Single-residue variants of a nanobody directed at an HTH cro/C1-type domain

A surface that mixes charged side chains, small nonpolar patches and exposed backbone poses a problem of compensation: a binder must replace the water it strips from polar groups while fitting closely against the nonpolar ones. The site examined here, on an HTH cro/C1-type domain-containing protein, presented this mixture across helices and adjoining loops, and the binder was a nanobody (VHH). All structures and effects on binding were computed, and are best read as plausible estimates rather than measurements.

Target sequence: MKKVPDILSVFGDRVRELRQAKGLSQEGFATACGLDRTYISGIERGKRNVSLRNMKLIAHSLGVKLSTLVEGL

Starting nanobody sequence: EVQLVESGGGVVQPGGSLRLSCAASGSAYSNYWLYWYRQAAGIERELIATILRDGLTGYVDSVKGRFTISRDNSENTMYLQMNSLRAEDTGLYYCAASLTYNGRKRTYWGQGTLVTVSS

Structure prediction before any mutation:
């Protein structure tokens, strides 16, 4: 059985926490990132394996360094 | 292992202020992301504020402009200054500290301190 990646859940929870702490709705955040709202929802639920490029967009929109966004993962 | 103890809760009238404290023991705060959560009766615990290791703060819309999170690393304590309190701010307030290592998140919680905003 392939290992279910816990990293997607941890990353998703972190994205949700940082988004909420900036007062952004999922739709507002998706617009800021230039990404689909359903893609953002999937990320936050741990259902999407996010590309490095999209992680950079997310970090920028959250006002954090990419290194902060992925800290400890 | 870190142990967290909240204090500063109480009863205030609408428009009043309270300052909550969260003191840590067992480990220094410097490695942890720090949070305040609150829980009203019948509702899931909700994130209200965060302060990152580098001091960057964030707030949910419902408290932005009224609440201020801060930390004092020398006293191993974080604070939540709550101004312009409203009835909907009533609830049990928890501090939390999290550490992510090797893809695993550990979160430590305080016991909670009660804030009641009533006439």

Residues were numbered sequentially along each chain, without an antibody numbering scheme. Each variant added one edit to the incumbent, the best design up to that point, and was compared with it.

The edit Y101->S removed an aromatic ring from CDR3 of the binder, where the tyrosine only grazed target G72. Carrying Y101->S, the binder formed a predicted interaction that roughly matched that of the incumbent, which was retained. Serine made the same marginal contact, suggesting that the ring contributed little.

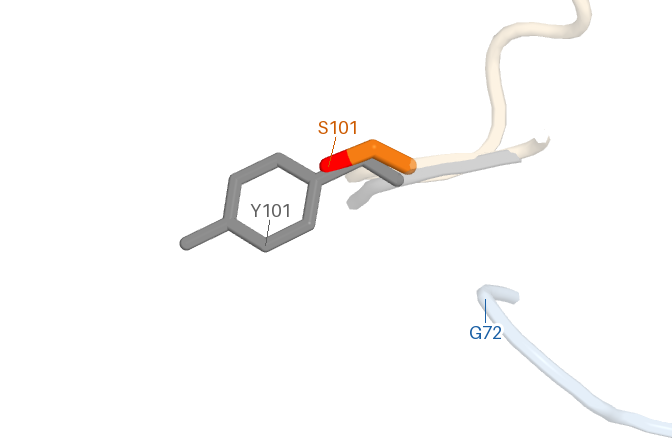
Y101->S near target G72, with the old side chain in gray, the new one in orange and the target in blue. Dashes in these pictures mark polar contacts in a single prediction; a bond that most other predictions lack is treated as absent in the text.

In CDR1, W33->Y replaced a tryptophan that lay against target R14, L18 and T68 and hydrogen-bonded to target E71. When the edit was introduced into the incumbent, modelled binding declined, and tryptophan was kept. The variant could not be placed reliably on the target. The smaller phenol ring probably could not reproduce the indole's combination of a broad face and a suitably positioned NH donor.

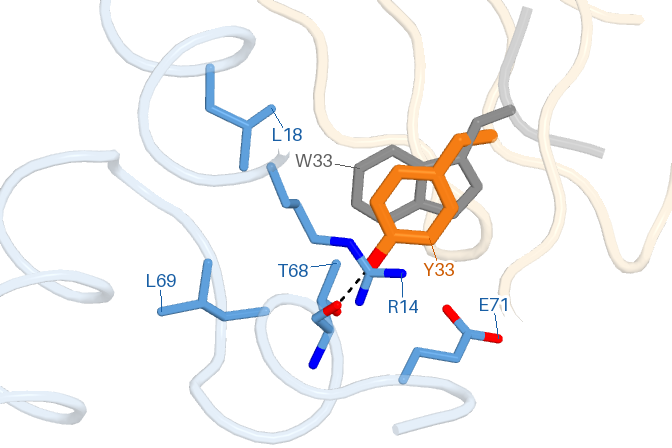
W33->Y with target R14, L18, T68, L69 and E71.

K105->S shortened a CDR3 lysine that formed a salt bridge with target E17. Predicted affinity went down, and the edit was dropped. No dependable binding geometry emerged, but serine has neither the charge nor the reach of lysine, so loss of the ion pair was a likely cause.

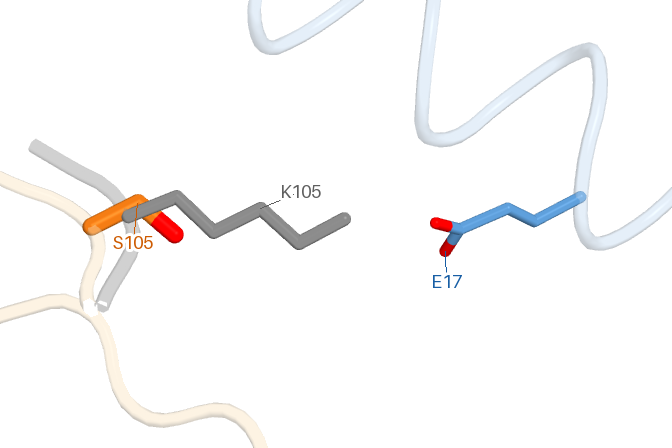
K105->S laid onto the earlier design's pose, with target E17.

G58->L added a side chain in CDR2, where glycine made only glancing contact with target A21. After this edit, the binder was predicted to bind far more tightly, and the variant became the incumbent. Leucine rested against A21, and binder W33 gained packing contacts with target E17 and E71. The binder also lost the contacts of L47 with target E17 and D61 with target G23, along with the backbone hydrogen bond from Y59 to target A21. Covering the alanine with a nonpolar side chain, together with closer seating of the tryptophan, apparently outweighed these losses.

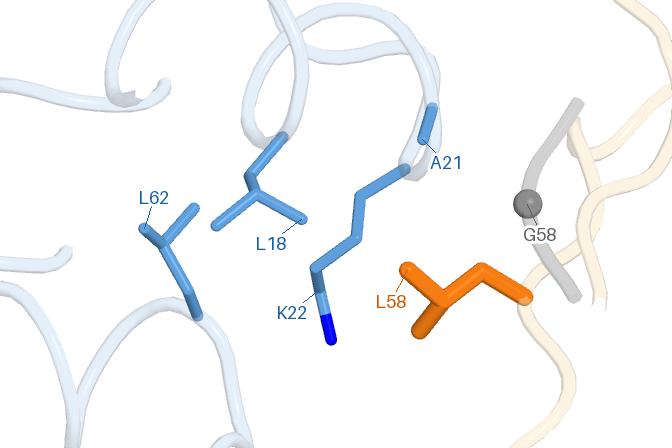
G58->L with target L18, A21, K22 and L62.

Also in CDR2, T50->D put a carboxylate in place of a threonine that lightly touched target A21. Binding was evaluated for this edit, which hurt it severely in the prediction, so threonine stayed. The variant had no well-defined bound position. One plausible explanation was the cost of desolvating a charge beside an alanine, whose methyl group offers no compensation.

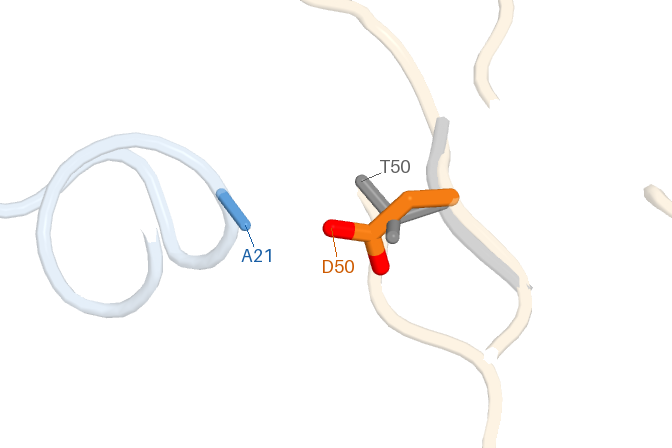
T50->D superimposed on the earlier design's pose, with target A21.

L56->T exchanged a CDR2 leucine lying against target V64 for a smaller, more polar residue. With this edit, the computed interaction was stronger than the incumbent's, and L56->T was carried forward alongside G58->L. Threonine merely brushed target G63, so the contacts did not explain the gain.

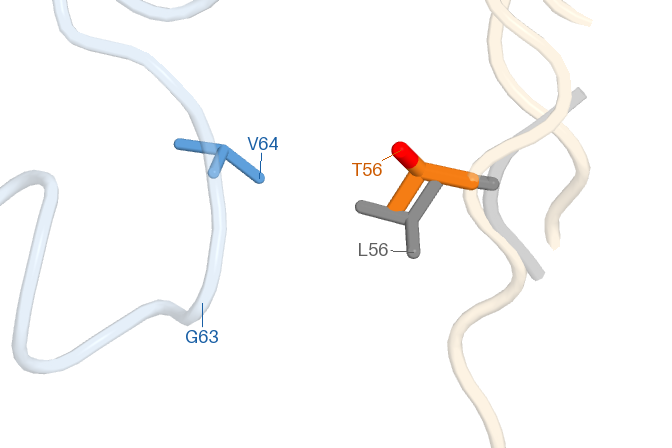
L56->T with target G63 and V64.

Y29->V altered a CDR1 tyrosine that had no persistent contact with the target. When it was introduced, predicted binding improved, and this variant became the incumbent. Valine made no lasting contact either. Any benefit was presumably indirect, perhaps through the conformation of the loop leading to binder W33.

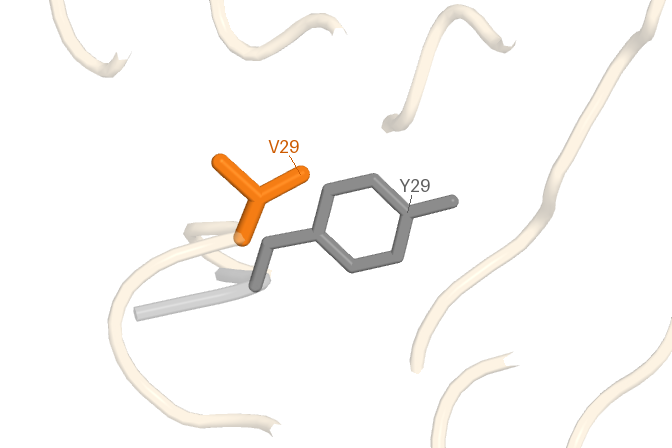
Y29->V, with no target residue close enough to be drawn.

Y101->R placed a positive charge at the CDR3 position where tyrosine skimmed target G72. Predicted affinity stayed about the same, and the incumbent stood. Arginine also touched G72 only lightly. Taken with the serine variant, this suggested that the position was fairly indifferent to size and polarity.

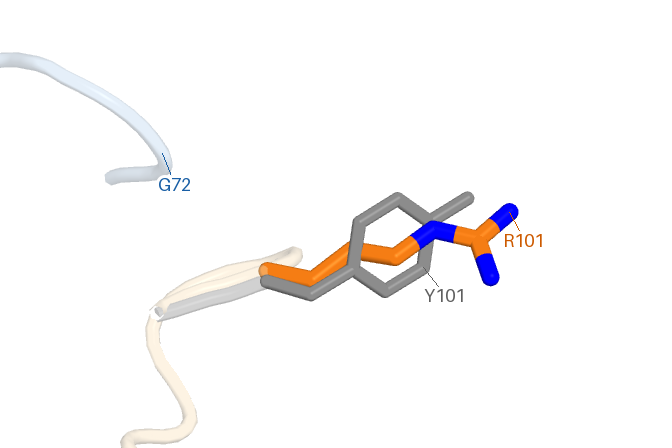
Y101->R beside target G72.

G103->E changed a CDR3 glycine whose backbone hydrogen-bonded to the backbone of target G72. After the edit, the binder was expected to bind much more loosely, and glycine was retained. The new contacts could not be assigned with confidence. Close approach of the two main chains may have left no room for a side chain, or required backbone angles that glycine adopts most easily.

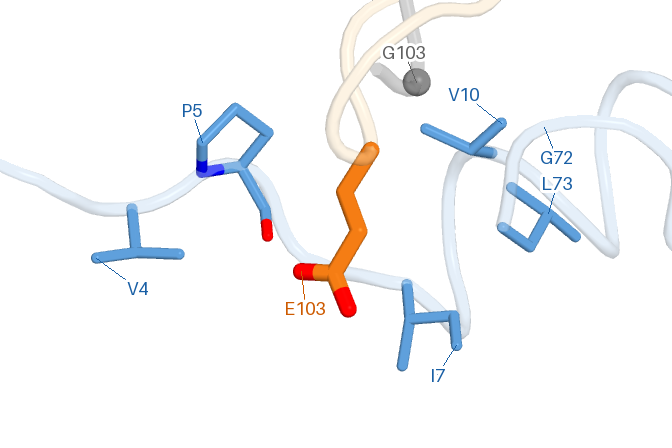
G103->E with target V4, P5, I7, V10, G72 and L73.

R53->D reversed the charge of a CDR2 arginine that was salt-bridged to target E71. On evaluation, the edit hurt predicted binding and was set aside. Aspartate sat close to the like-charged E71, and binder W33 lost its packing against that glutamate, although binder D54 gained a hydrogen bond to target T68. Turning attraction into repulsion probably cost more than the new bond returned.

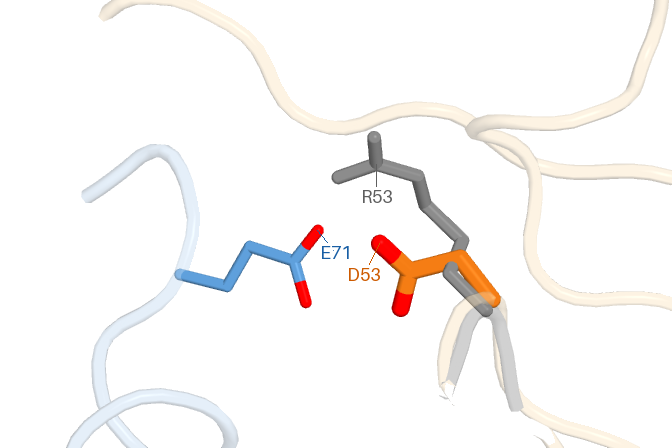
R53->D beside target E71.

G103->I substituted a branched, nonpolar residue for the CDR3 glycine bonded to the main chain of target G72. Carrying isoleucine, the binder formed a far weaker modelled interaction than the incumbent, which remained in place. No reliable arrangement of the complex was obtained. Since charged and nonpolar replacements both fared badly, crowding or backbone strain was a likelier explanation than charge.

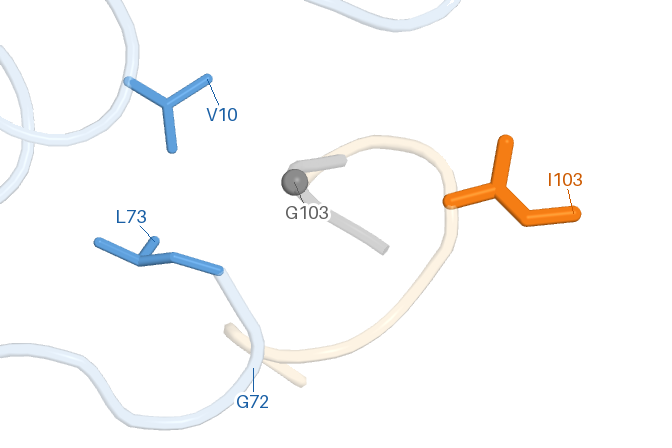
G103->I laid onto the earlier design's pose, with target V10, G72 and L73.

R104->Y replaced a CDR3 arginine that hydrogen-bonded to the backbone of target K3 and leaned on target P5. When tyrosine was introduced, computed binding held steady, and the edit was not adopted. The ring lay against target K2 and P5, so added packing may have offset the lost hydrogen bond.

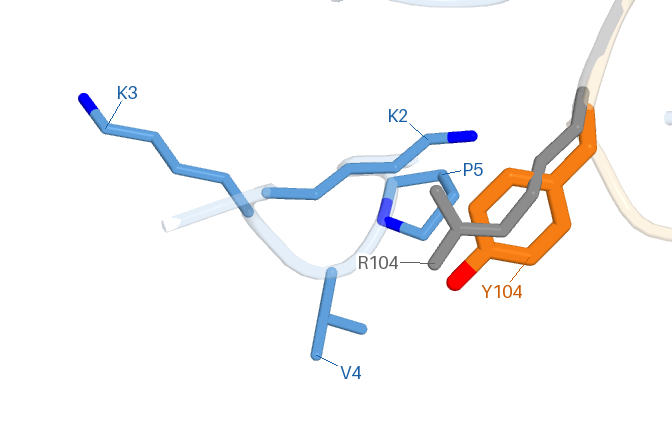
R104->Y with target K2, K3, V4 and P5.

K105->S was tested again, now in the incumbent bearing V29, T56 and L58, where the lysine still paired with target E17. Predicted affinity fell, and lysine was kept. Serine made no sustained contact with the target, which suggested that the salt bridge still mattered after the changes elsewhere.

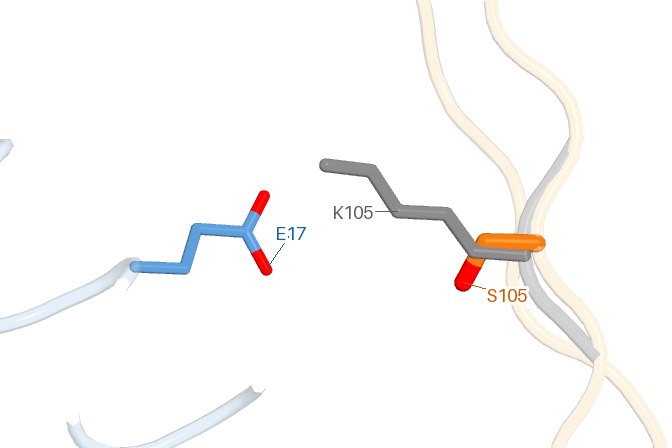
K105->S with target E17.

N102->R enlarged a CDR3 residue that shared a main-chain hydrogen bond with target G72. After the edit, the binder was predicted to bind much as before, leaving the incumbent unchanged. Arginine preserved the bond, as was reasonable for an interaction involving no side-chain atoms.

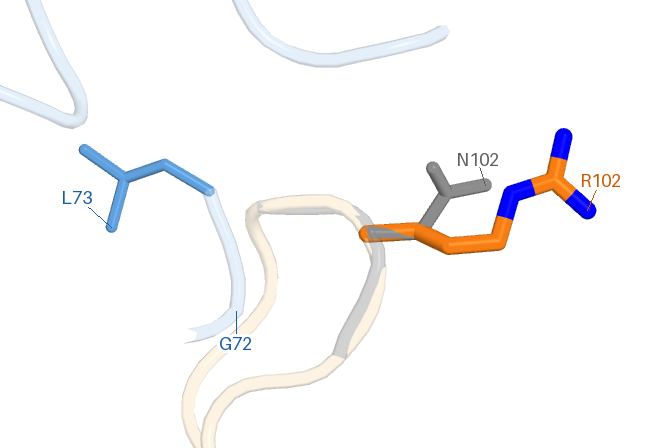
N102->R with target G72 and L73.

K105->G removed the whole side chain that linked CDR3 to target E17 through a salt bridge. Binding was evaluated for the variant and was predicted to suffer greatly, so the edit was rejected. Its placement on the target was uncertain. Both serine and glycine forfeited the charge, and the larger penalty with glycine may have reflected added flexibility in the loop.

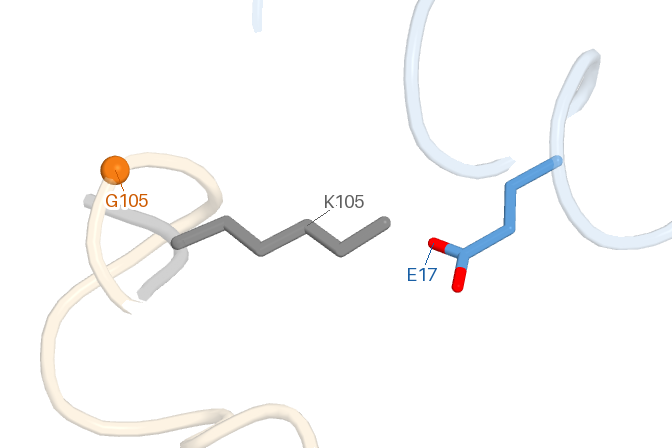
K105->G superimposed on the earlier design's pose, with target E17.

R104->F put a nonpolar ring in place of the CDR3 arginine that contacted target P5 and the backbone of target K3. With phenylalanine, the predicted interaction was about equal to that of the incumbent, and arginine stayed. Like tyrosine, the new residue settled against target K2 and P5, implying that the tyrosine hydroxyl had added little.

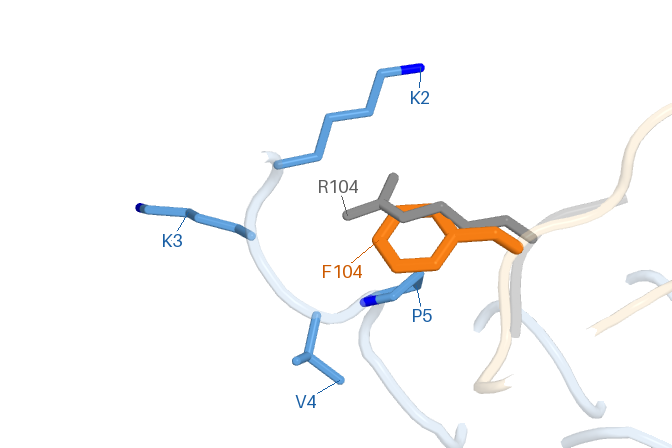
R104->F with target K2, K3, V4 and P5.

The best design overall combined Y29->V, L56->T and G58->L. Its predicted binding was far better than that of the starting nanobody, and its interface was modelled with moderate confidence.

Final nanobody sequence: EVQLVESGGGVVQPGGSLRLSCAASGSAVSNYWLYWYRQAAGIERELIATILRDGTTLYVDSVKGRFTISRDNSENTMYLQMNSLRAEDTGLYYCAASLTYNGRKRTYWGQGTLVTVSS

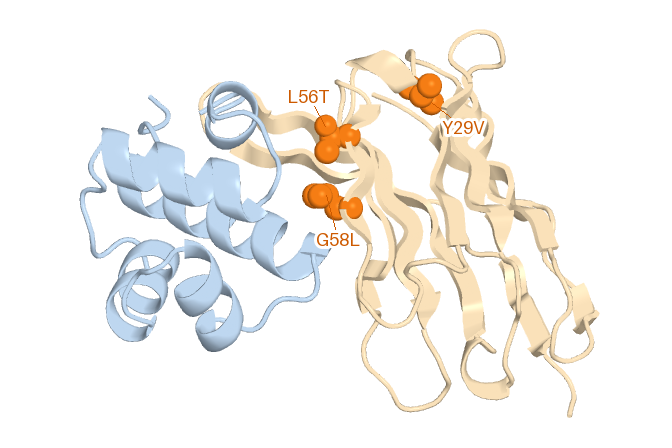
The whole final complex, with the target in pale blue, the binder in pale orange and the side chains that differ from the start as orange spheres.

Taken together, the predictions favored a binder that covered the target's helical surface with nonpolar groups and met its glutamates with positive charges. Tryptophan at binder position 33 spanned target R14, E17, L18, T68 and E71 and hydrogen-bonded to E71, and even tyrosine was a poorer substitute. Binder K105 and R53 supplied long, basic side chains for target E17 and E71, respectively. Leucine at position 58, the source of the largest predicted gain, covered target A21 and K22 in the final design. Binder Y35 and T100 hydrogen-bonded to target E17 and R14, and framework residues L47 and V60 touched target A21 and G23, although none of these positions was varied.

Around target G72, the predictions favored backbone pairing through binder positions 102 and 103, with glycine at 103. Neighboring positions were more permissive: 101 accepted serine or arginine, 102 accepted arginine, and 104 accepted tyrosine or phenylalanine, all without predicted gain. Threonine at 56 and valine at 29 were preferred to the larger originals for reasons the contacts did not reveal. The changes to avoid, according to the predictions, were aspartate at 50 or 53, a smaller ring at 33, a bulky side chain at 103 and loss of the positive charge at 105.